The target is a cadherin domain of human protocadherin Fat 4: SLNSYSTSLMENLPVGSTVLVFNVTDADDGINSQLTYSIASGDSLGQFTVDKNGVLKVLKALDRESQSFYNLVVQVHDLPQIPASRFTSTAQVSIILLDVNDNPPTF

The starting binder is a nanobody, numbered sequentially along its chain: QVQLQESGGGTVQPGGSLKLSCSAAPEITSRIDSMGWFRQAPGQEREFVAGIDFYGGYTYYADSVKGRFTISRDNAMNAVYLQMNSVKAEDTAVYYCAAAPAYAISRTEGGYTYWGQGTQVTVSS

Structure prediction before any mutation:
């Protein structure tokens, strides 16, 4: 897979906030049901999750002092009841956390 | 049906200023939590210019435009603007507005759900 995402977010985002919505048509042309998402690496503290609809969300409160940068590897598998998925796609998501004091609000 | 519409493109002299606008159609306004601008010169890949997050108003800029361009949001009008100052020949491109249902600024095209048709900016003497 060649899907790569770079994003920046404020460290004060609430738990449950959407970070990114994956576009599966760009990744795996035409297969749009029974997909399973997982974060295979890059989130050792478990700060993020991907739901059944391909939405990457904040799972635990973020703390830039604890970790300010993430390189997530997200996997998409079709037919989750098959022990070895025949179609696996990956996405790499680079996330930079920004301090709320370093980025004043836009009026 | 047009979901995002850019305006304000045109011709400007080097060192001059231009302001681009982007408005969202009413049916998507509640699903937008961030917006950004991308640009594409002939023969080049589409590149990130600037983005704004609707949660805290956080902004982020490509290095090539930092200090010269300003992205801003008008909450009352559901519009986003790109103020382009001190423009250079390298700023000549089609500028695209993009929007996402995410409180994050993606620097990659795939992070955006909605796209405009583009508006041409030409910097020439």
């Amino acid at each position: 897979s060649l899907n790569s995402y770079s994003t920046s977010l404020m460290e004060n985002l609430p738990v449950g906030s959407t970070v990114l919505v994956f576009n599966v048509t760009d990744a795996d042309d035409g297969i749009n049901s029974q997909l399973t998402y997982s974060i295979a690496s890059g989130d050792s503290l478990g700060q993020f999750t991907v739901d059944k609809n391909g939405v990457l969300k904040v799972l635990k409160a973020l703390d830039r002092e604890s970790q300010s940068f993430y390189n997530l590897v997200v996997q998409v598998h079709d037919l989750p009841q098959i022990p070895a998925s025949r179609f696996t796609s990956t996405a790499q998501v680079s996330i930079i956390l920004l301090d709320v004091n370093d980025n004043p609000p836009t009026f | 049906q047009v979901q995002l519409q850019e305006s304000g493109g045109g011709t400007v002299q080097p060192g001059g200023s231009l302001k681009l606008s982007c408005s969202a159609a009413p049916e998507i306004t509640s699903r937008i939590d961030s917006m950004g601008w991308f640009r594409q010169a002939p023969g080049q890949e589409r590149e990130f210019v600037a983005g704004i997050d609707f949660y805290g108003g956080y902004t982020y800029y490509a290095d090539s435009v930092k200090g010269r361009f300003t992205i801003s949001r008008d909450n009352a009008m559901n519009a986003v603007y790109l103020q382009m100052n001190s423009v250079k020949a390298e700023d000549t491109a089609v500028y695209y507005c993009a929007a996402a249902p995410a409180y994050a600024i993606s620097r990659t095209e795939g992070g955006y759900t909605y796209w405009g048709q583009g508006t041409q900016v030409t910097v020439s003497s």

All structures and binding outcomes here are computed predictions, and none has been measured.

The first mutant combines Y58M in the binder's CDR2 with P101T and A104T in CDR3, and is expected to be a much weaker binder than the starting design, our initial baseline. Originally, Y58 lies against target S8, M10, L98 and N103, P101 grazes target T18 and V21, and A104 rests on target L9 and V19. Losing the broad aromatic surface of Y58 may matter, but the mutant cannot be placed reliably on the target and the three effects cannot be separated.

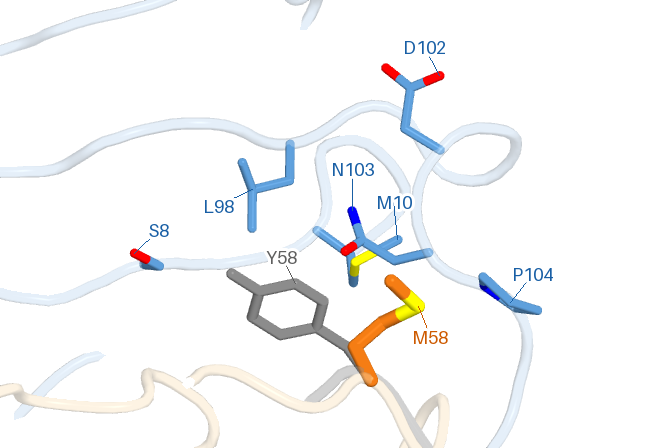
Y58M is overlaid on the baseline pose near target S8, M10, L98 and N103, with the old side chain gray, the new one orange and target residues blue. Here and below, any dashes link polar atoms that lie close in one sampled model; the description keeps to bonds found in a majority of the models.

D53Y, in CDR2, is predicted to be harmful. The aspartate only brushes target M10, and the tyrosine mutant has no dependable bound structure. A large ring may be hard to accommodate here, though so slight an original contact explains little.

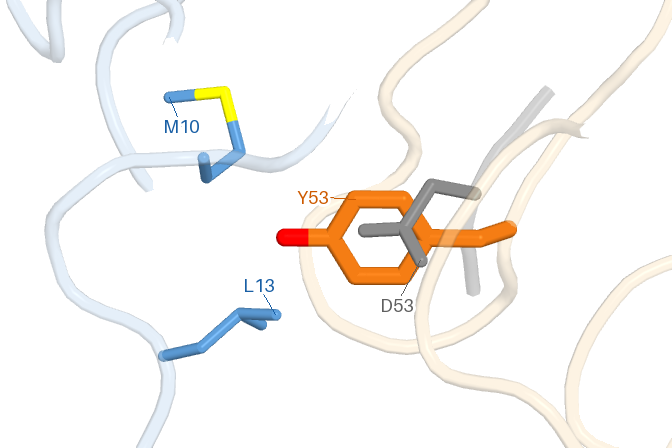
D53Y is shown beside target M10 and L13.

With Y103K and S106D in CDR3, the nanobody is predicted to bind more weakly. In the baseline, Y103 leans on target L13 and pairs its backbone with that of target T18, while S106 hydrogen-bonds to the backbone of target S6. The new contacts are uncertain. Both mutations bring charge to uncharged parts of the target, which could carry a cost in shedding water.

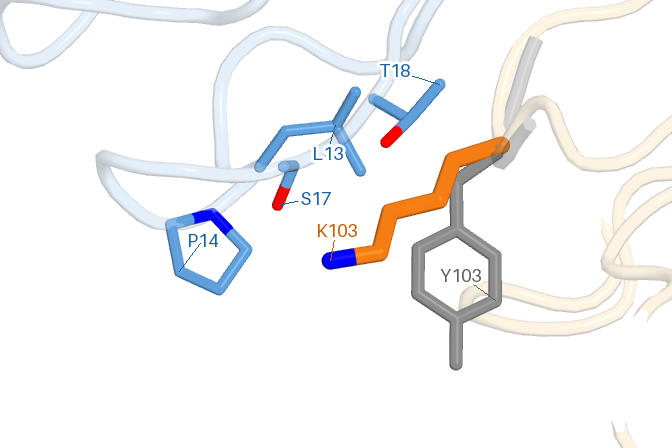
Y103K is overlaid on the baseline pose near target L13, P14, S17 and T18.

The mutant carrying Y103H, S106P and R107T is predicted to bind more tightly and becomes the baseline. H103 keeps the tyrosine's contacts with target L13 and T18 and also reaches S17. P106 gives up the serine's hydrogen bond and only skims target S6 and T7. T107 keeps the backbone pairing with target S6, trading the arginine's packing and its bond to target S8 for further hydrogen bonding to S6.

Elsewhere, binder Y60 settles against target S8 and L98, and binder P101 against V21, while binder Y55 and A102 lose their packing on target N12 and V19, respectively. Proline may stiffen the loop, and threonine's preference for extended backbones may suit pairing with a target strand, but no single mutation can be credited.

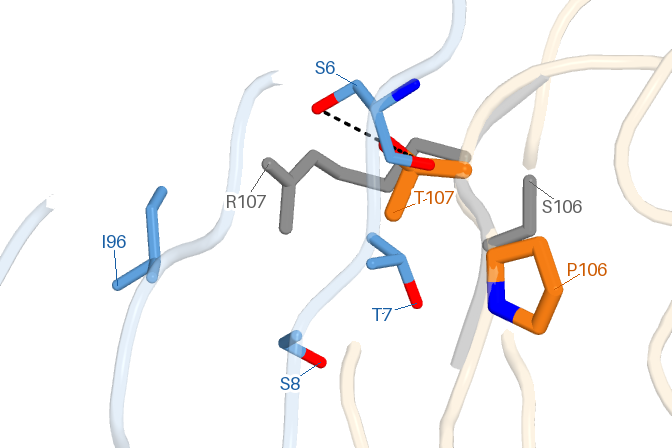
R107T and S106P are shown with target S6, T7, S8 and I96.

Y58N is expected to give a weaker binder than this new baseline. Both tyrosine and asparagine sit against target M10, so the contacts alone do not explain the result. A plausible inference is that a small polar amide partners methionine less well than an aromatic ring does.

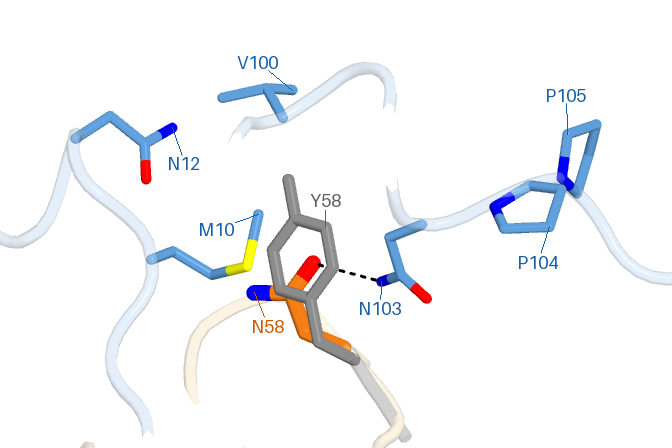
Y58N is shown near target M10, N12 and N103.

Together, G57R, I105V and Y112F are predicted to be very harmful. In the baseline, G57 lightly touches target T106, I105 uses its backbone to hydrogen-bond with target T7 and S8, and Y112 has no lasting contact. No reliable complex emerges for the mutant. Valine could in principle make the same backbone bonds, so the cause remains open.

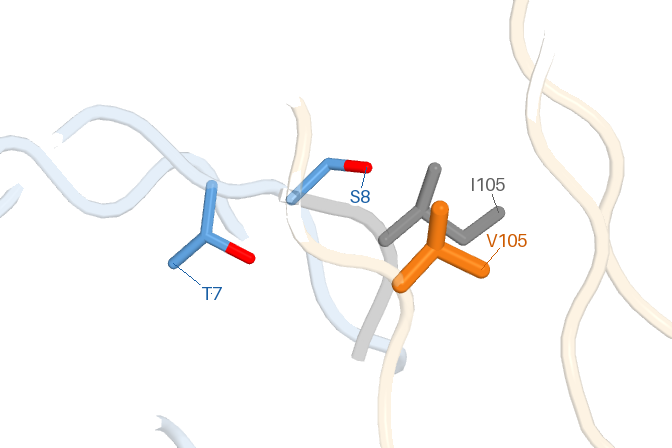
I105V is overlaid on the baseline pose beside target T7 and S8.

Pairing I105N with G111L yields a mutant predicted to bind far more weakly. Binder I105 runs alongside target T7 and S8, and G111, later in CDR3, just reaches target Y5 and L20. With no trustworthy placement of the mutant, either the loss of a hydrophobic side chain or the bulk replacing glycine could be responsible.

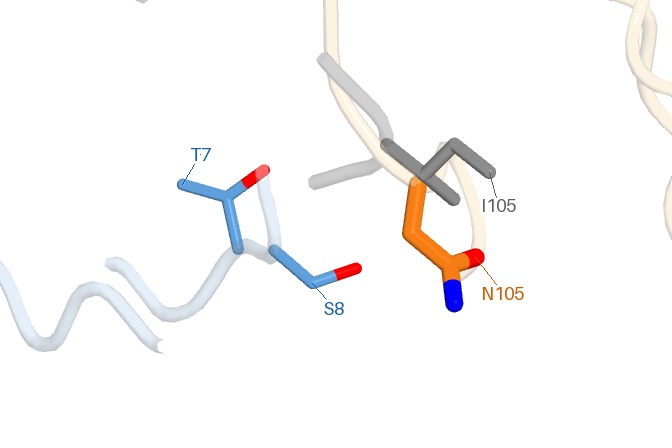
I105N is shown with target T7 and S8.

The combination of G56Y, I105R and G111A is expected to be a much weaker binder. Before mutation, G56 grazes target P105 and T106, I105 bonds to the strand at target T7 and S8, and G111 brushes target Y5 and L20. Where the new side chains go is unclear. Replacing glycines can restrict loop shape, and arginine adds length and charge at the strand pairing, so several explanations fit.

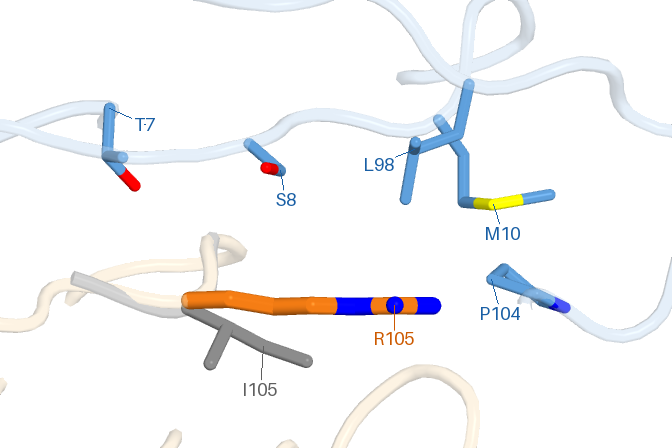
I105R is shown among target T7, S8, M10 and L98.

Introducing Y58Q, A102T and A104D is predicted to be strongly harmful. The baseline has Y58 against target M10, A102 against target T18, and A104 against target L9 and V19. The mutant's binding geometry is unresolved. Burying aspartate beside leucine and valine would be chemically costly, though the other mutations may contribute.

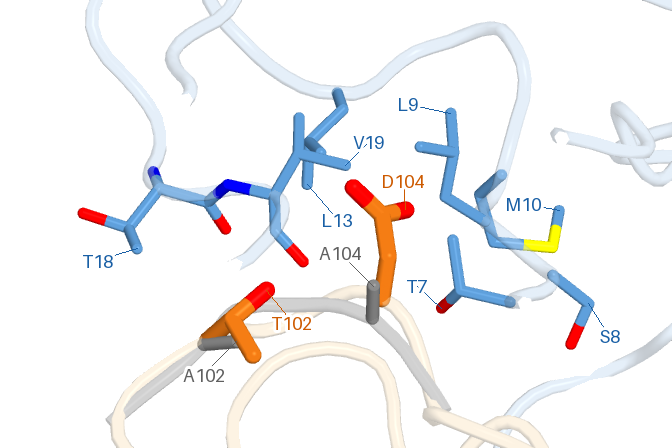
A104D and A102T are overlaid on the baseline pose near target L9, T18 and V19.

G56A alone is predicted to be harmless, leaving binding about the same, and is not carried forward. Glycine's faint contact with target P105 and T106 disappears, and alanine makes no persistent replacement. That contact therefore seems to contribute little.

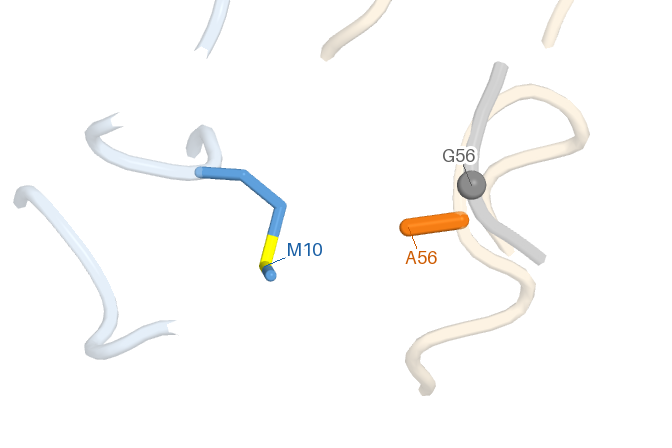
G56A is shown with target M10.

With D33N in CDR1 and A104T in CDR3, the nanobody is expected to be a stronger binder, and both mutations join the baseline. Binder position 33 has no stable target contact before or after. T104 retains alanine's packing against target L9 and V19, adds packing against T7, and hydrogen-bonds to T7 and the backbone of V19. Nearby, binder H103 gains a bond to the backbone of target T18 but leaves L13, and binder P106 now rests on target L20.

Threonine seems to suit this mixed site, offering a methyl group to hydrophobic neighbours and a hydroxyl to polar ones. The contacts point to A104T, but it is not tested alone, and an indirect effect of D33N remains possible. A104T also appears in the first mutant, a reminder that a poor combination does not condemn each of its members.

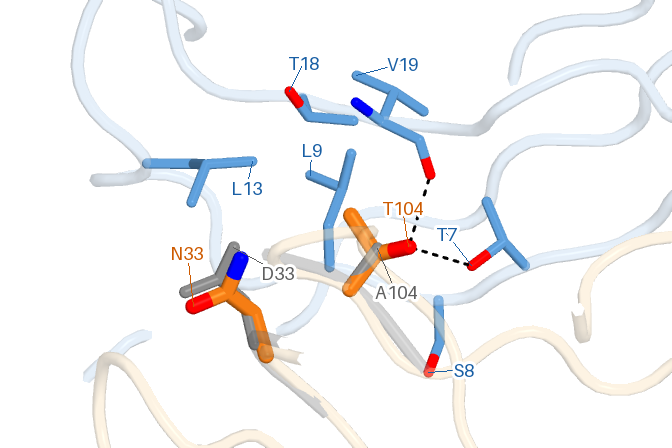
A104T and D33N are shown with target T7, L9, T18 and V19.

The mutant with H103I, T107S and G110D is predicted to bind much more weakly than the updated baseline. H103 contacts target S17 and bonds to the backbone of T18, T107 bonds to target S6, and G110 lightly meets target Y5, V21 and N23. No convincing bound arrangement is found afterwards. The loss of histidine's polar ring, threonine's branching or glycine's flexibility could each play a part.

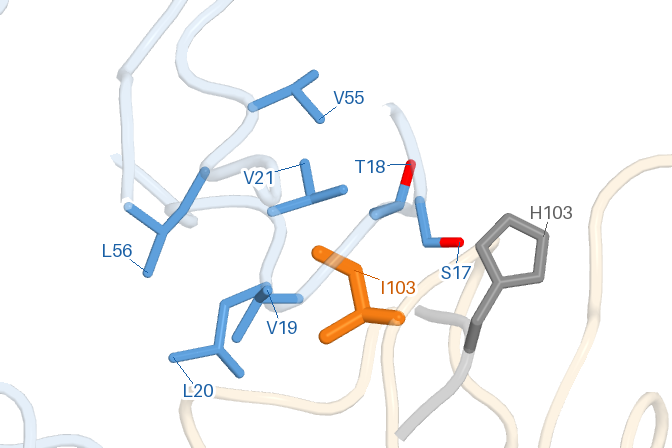
H103I is overlaid on the baseline pose near target S17, T18 and V19.

Combining G57Y, I105N and G110V is predicted to be very harmful. In this baseline, the backbone of G57 bonds to target T106, I105 pairs with target S8 and bonds to T7, and G110 skims target Y5, V21 and N23. The mutant's contacts cannot be assigned. I105N now features in two poor combinations, but each also replaces a CDR3 glycine, so its role is only suggested.

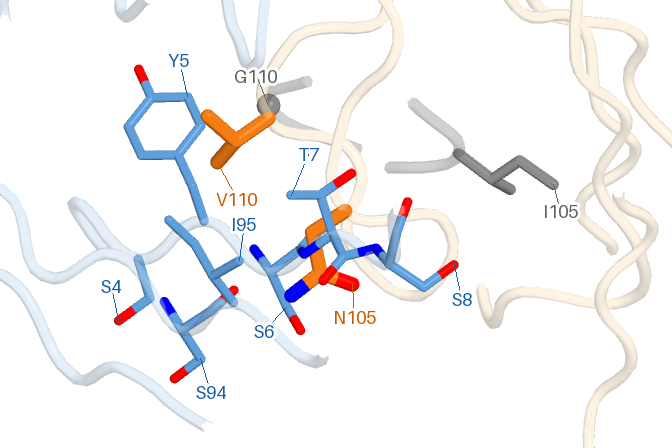
I105N and G110V are overlaid on the baseline pose along target S4 to S8.

Y60S, in CDR2, is expected to make a far weaker binder. Tyrosine lies against target S8 and L98, whereas serine scarcely reaches S8 and loses L98. Because this mutation stands alone, it is good evidence that the large aromatic side chain matters, probably by covering the surface across these target strands.

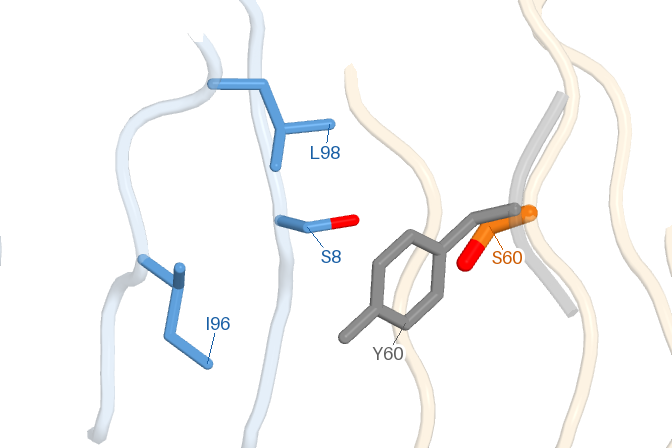
Y60S is shown beside target S8, I96 and L98.

A nanobody bearing I105M, P106G and T107V is predicted to bind far more weakly. The original stretch hydrogen-bonds along target S6 to S8, with P106 against target L20, and the mutated version has no reliable placement. Glycine may loosen the loop and valine lacks threonine's hydroxyl, but neither effect can be separated from that of the methionine.

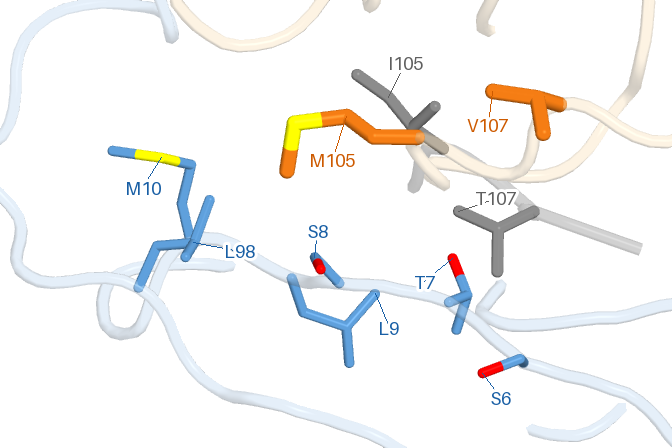
I105M and T107V are shown with target S6 to M10 and L98.

On its own, I105T is predicted to be highly harmful. Threonine preserves the backbone bonds to target T7 and S8 and even adds hydrogen bonding to S8, while binder T59 gains a backbone bond to target N103. However, binder Y58 loses contacts it makes in the current baseline: a bond to the backbone of target S8 and packing against L9 and L98.

Isoleucine may therefore help hold neighbouring binder residues in position. A need for its particular hydrophobic shape would also fit the poor combinations containing valine, asparagine, arginine or methionine here. Extra hydrogen bonds do not guarantee tighter predicted binding.

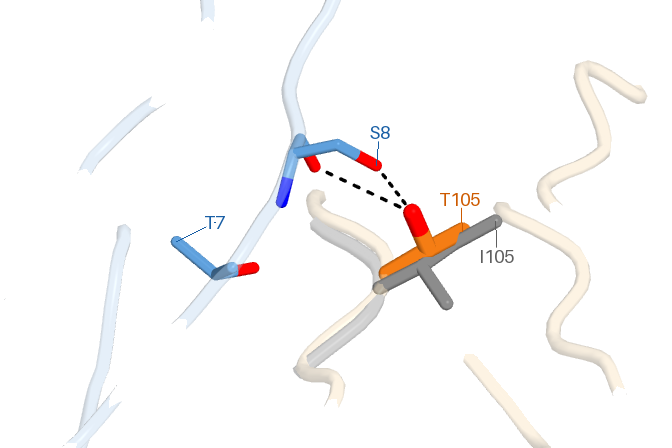
I105T is shown beside target T7 and S8.

The G57H mutant is predicted to bind more tightly and becomes the baseline. Histidine keeps glycine's backbone hydrogen bond to target T106 and adds a backbone-to-backbone bond with the same residue. Since the gain involves the main chain, histidine may favor a CDR2 shape that aligns better with this target segment. Arginine and tyrosine appear here only alongside mutations of I105, so whether histidine is uniquely suitable is unknown.

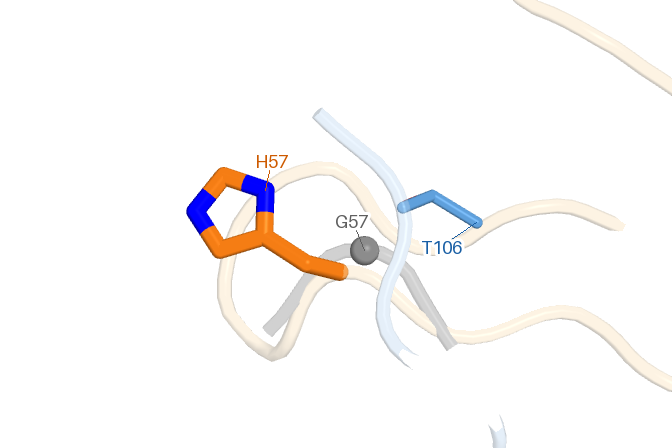
G57H is shown with target T106.

H103T, P106T and T108L together are expected to produce a much weaker binder. In the baseline, H103 engages target S17 and T18, P106 rests on target L20, and T108 lies against target Y5 and S6 while bonding to the S6 backbone. The mutant gives no dependable complex. Leucine cannot supply that side-chain bond, and removing proline may relax the loop, but the individual costs are unknown.

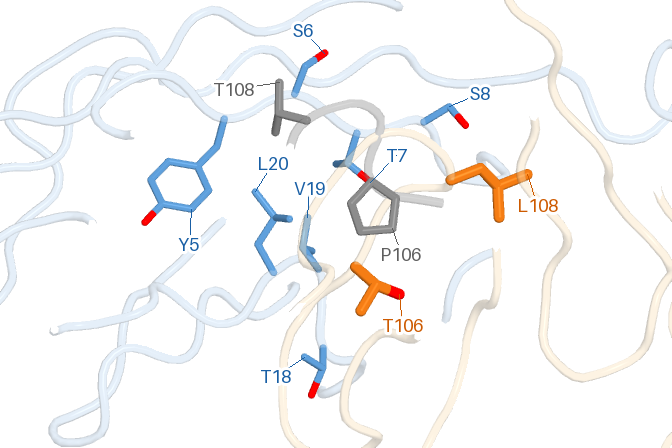
T108L and P106T are overlaid on the baseline pose near target Y5, S6, T7 and L20.

The best design overall carries D33N, G57H, Y103H, A104T, S106P and R107T. It is predicted to bind far more tightly than the starting nanobody, with moderate confidence in the modelled interface.

Its sequence is: QVQLQESGGGTVQPGGSLKLSCSAAPEITSRINSMGWFRQAPGQEREFVAGIDFYGHYTYYADSVKGRFTISRDNAMNAVYLQMNSVKAEDTAVYYCAAAPAHTIPTTEGGYTYWGQGTQVTVSS

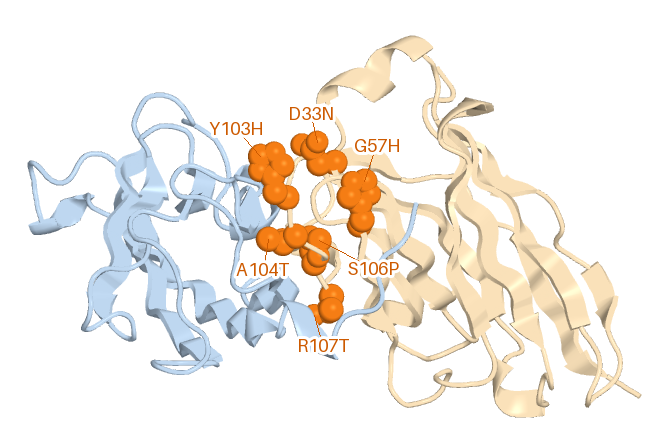
The whole final complex shows the target in pale blue and the binder in pale orange, with side chains that differ from the start as orange spheres.

For this target, the predictions favor a CDR3 that pairs its backbone with the strand at target S6 to S8 while also reaching S17 to V21. Binder position 105 appears to need isoleucine's hydrophobic shape. Compact threonines at binder positions 104, 107 and 108 offer hydrogen bonds to target S6, T7 and V19, with T104 also fitting against L9. A polar ring at binder 103 meets target S17 and T18, and prolines at binder 101 and 106 cover target V21 and L20. Several of these preferences rest on combined mutations and are correspondingly less certain.

In CDR2, the predictions favor aromatic side chains at 58 and 60 over target S8, L9, M10 and L98, and histidine at 57 for backbone pairing with target T106. Binder Y55, never varied, covers target L13 and P14. The clearest things to avoid are small polar replacements at binder 58, 60 and 105, and tyrosine at 53. More tentatively, the predictions disfavor new charges along binder 103 to 106 and larger residues in place of binder G110 and G111.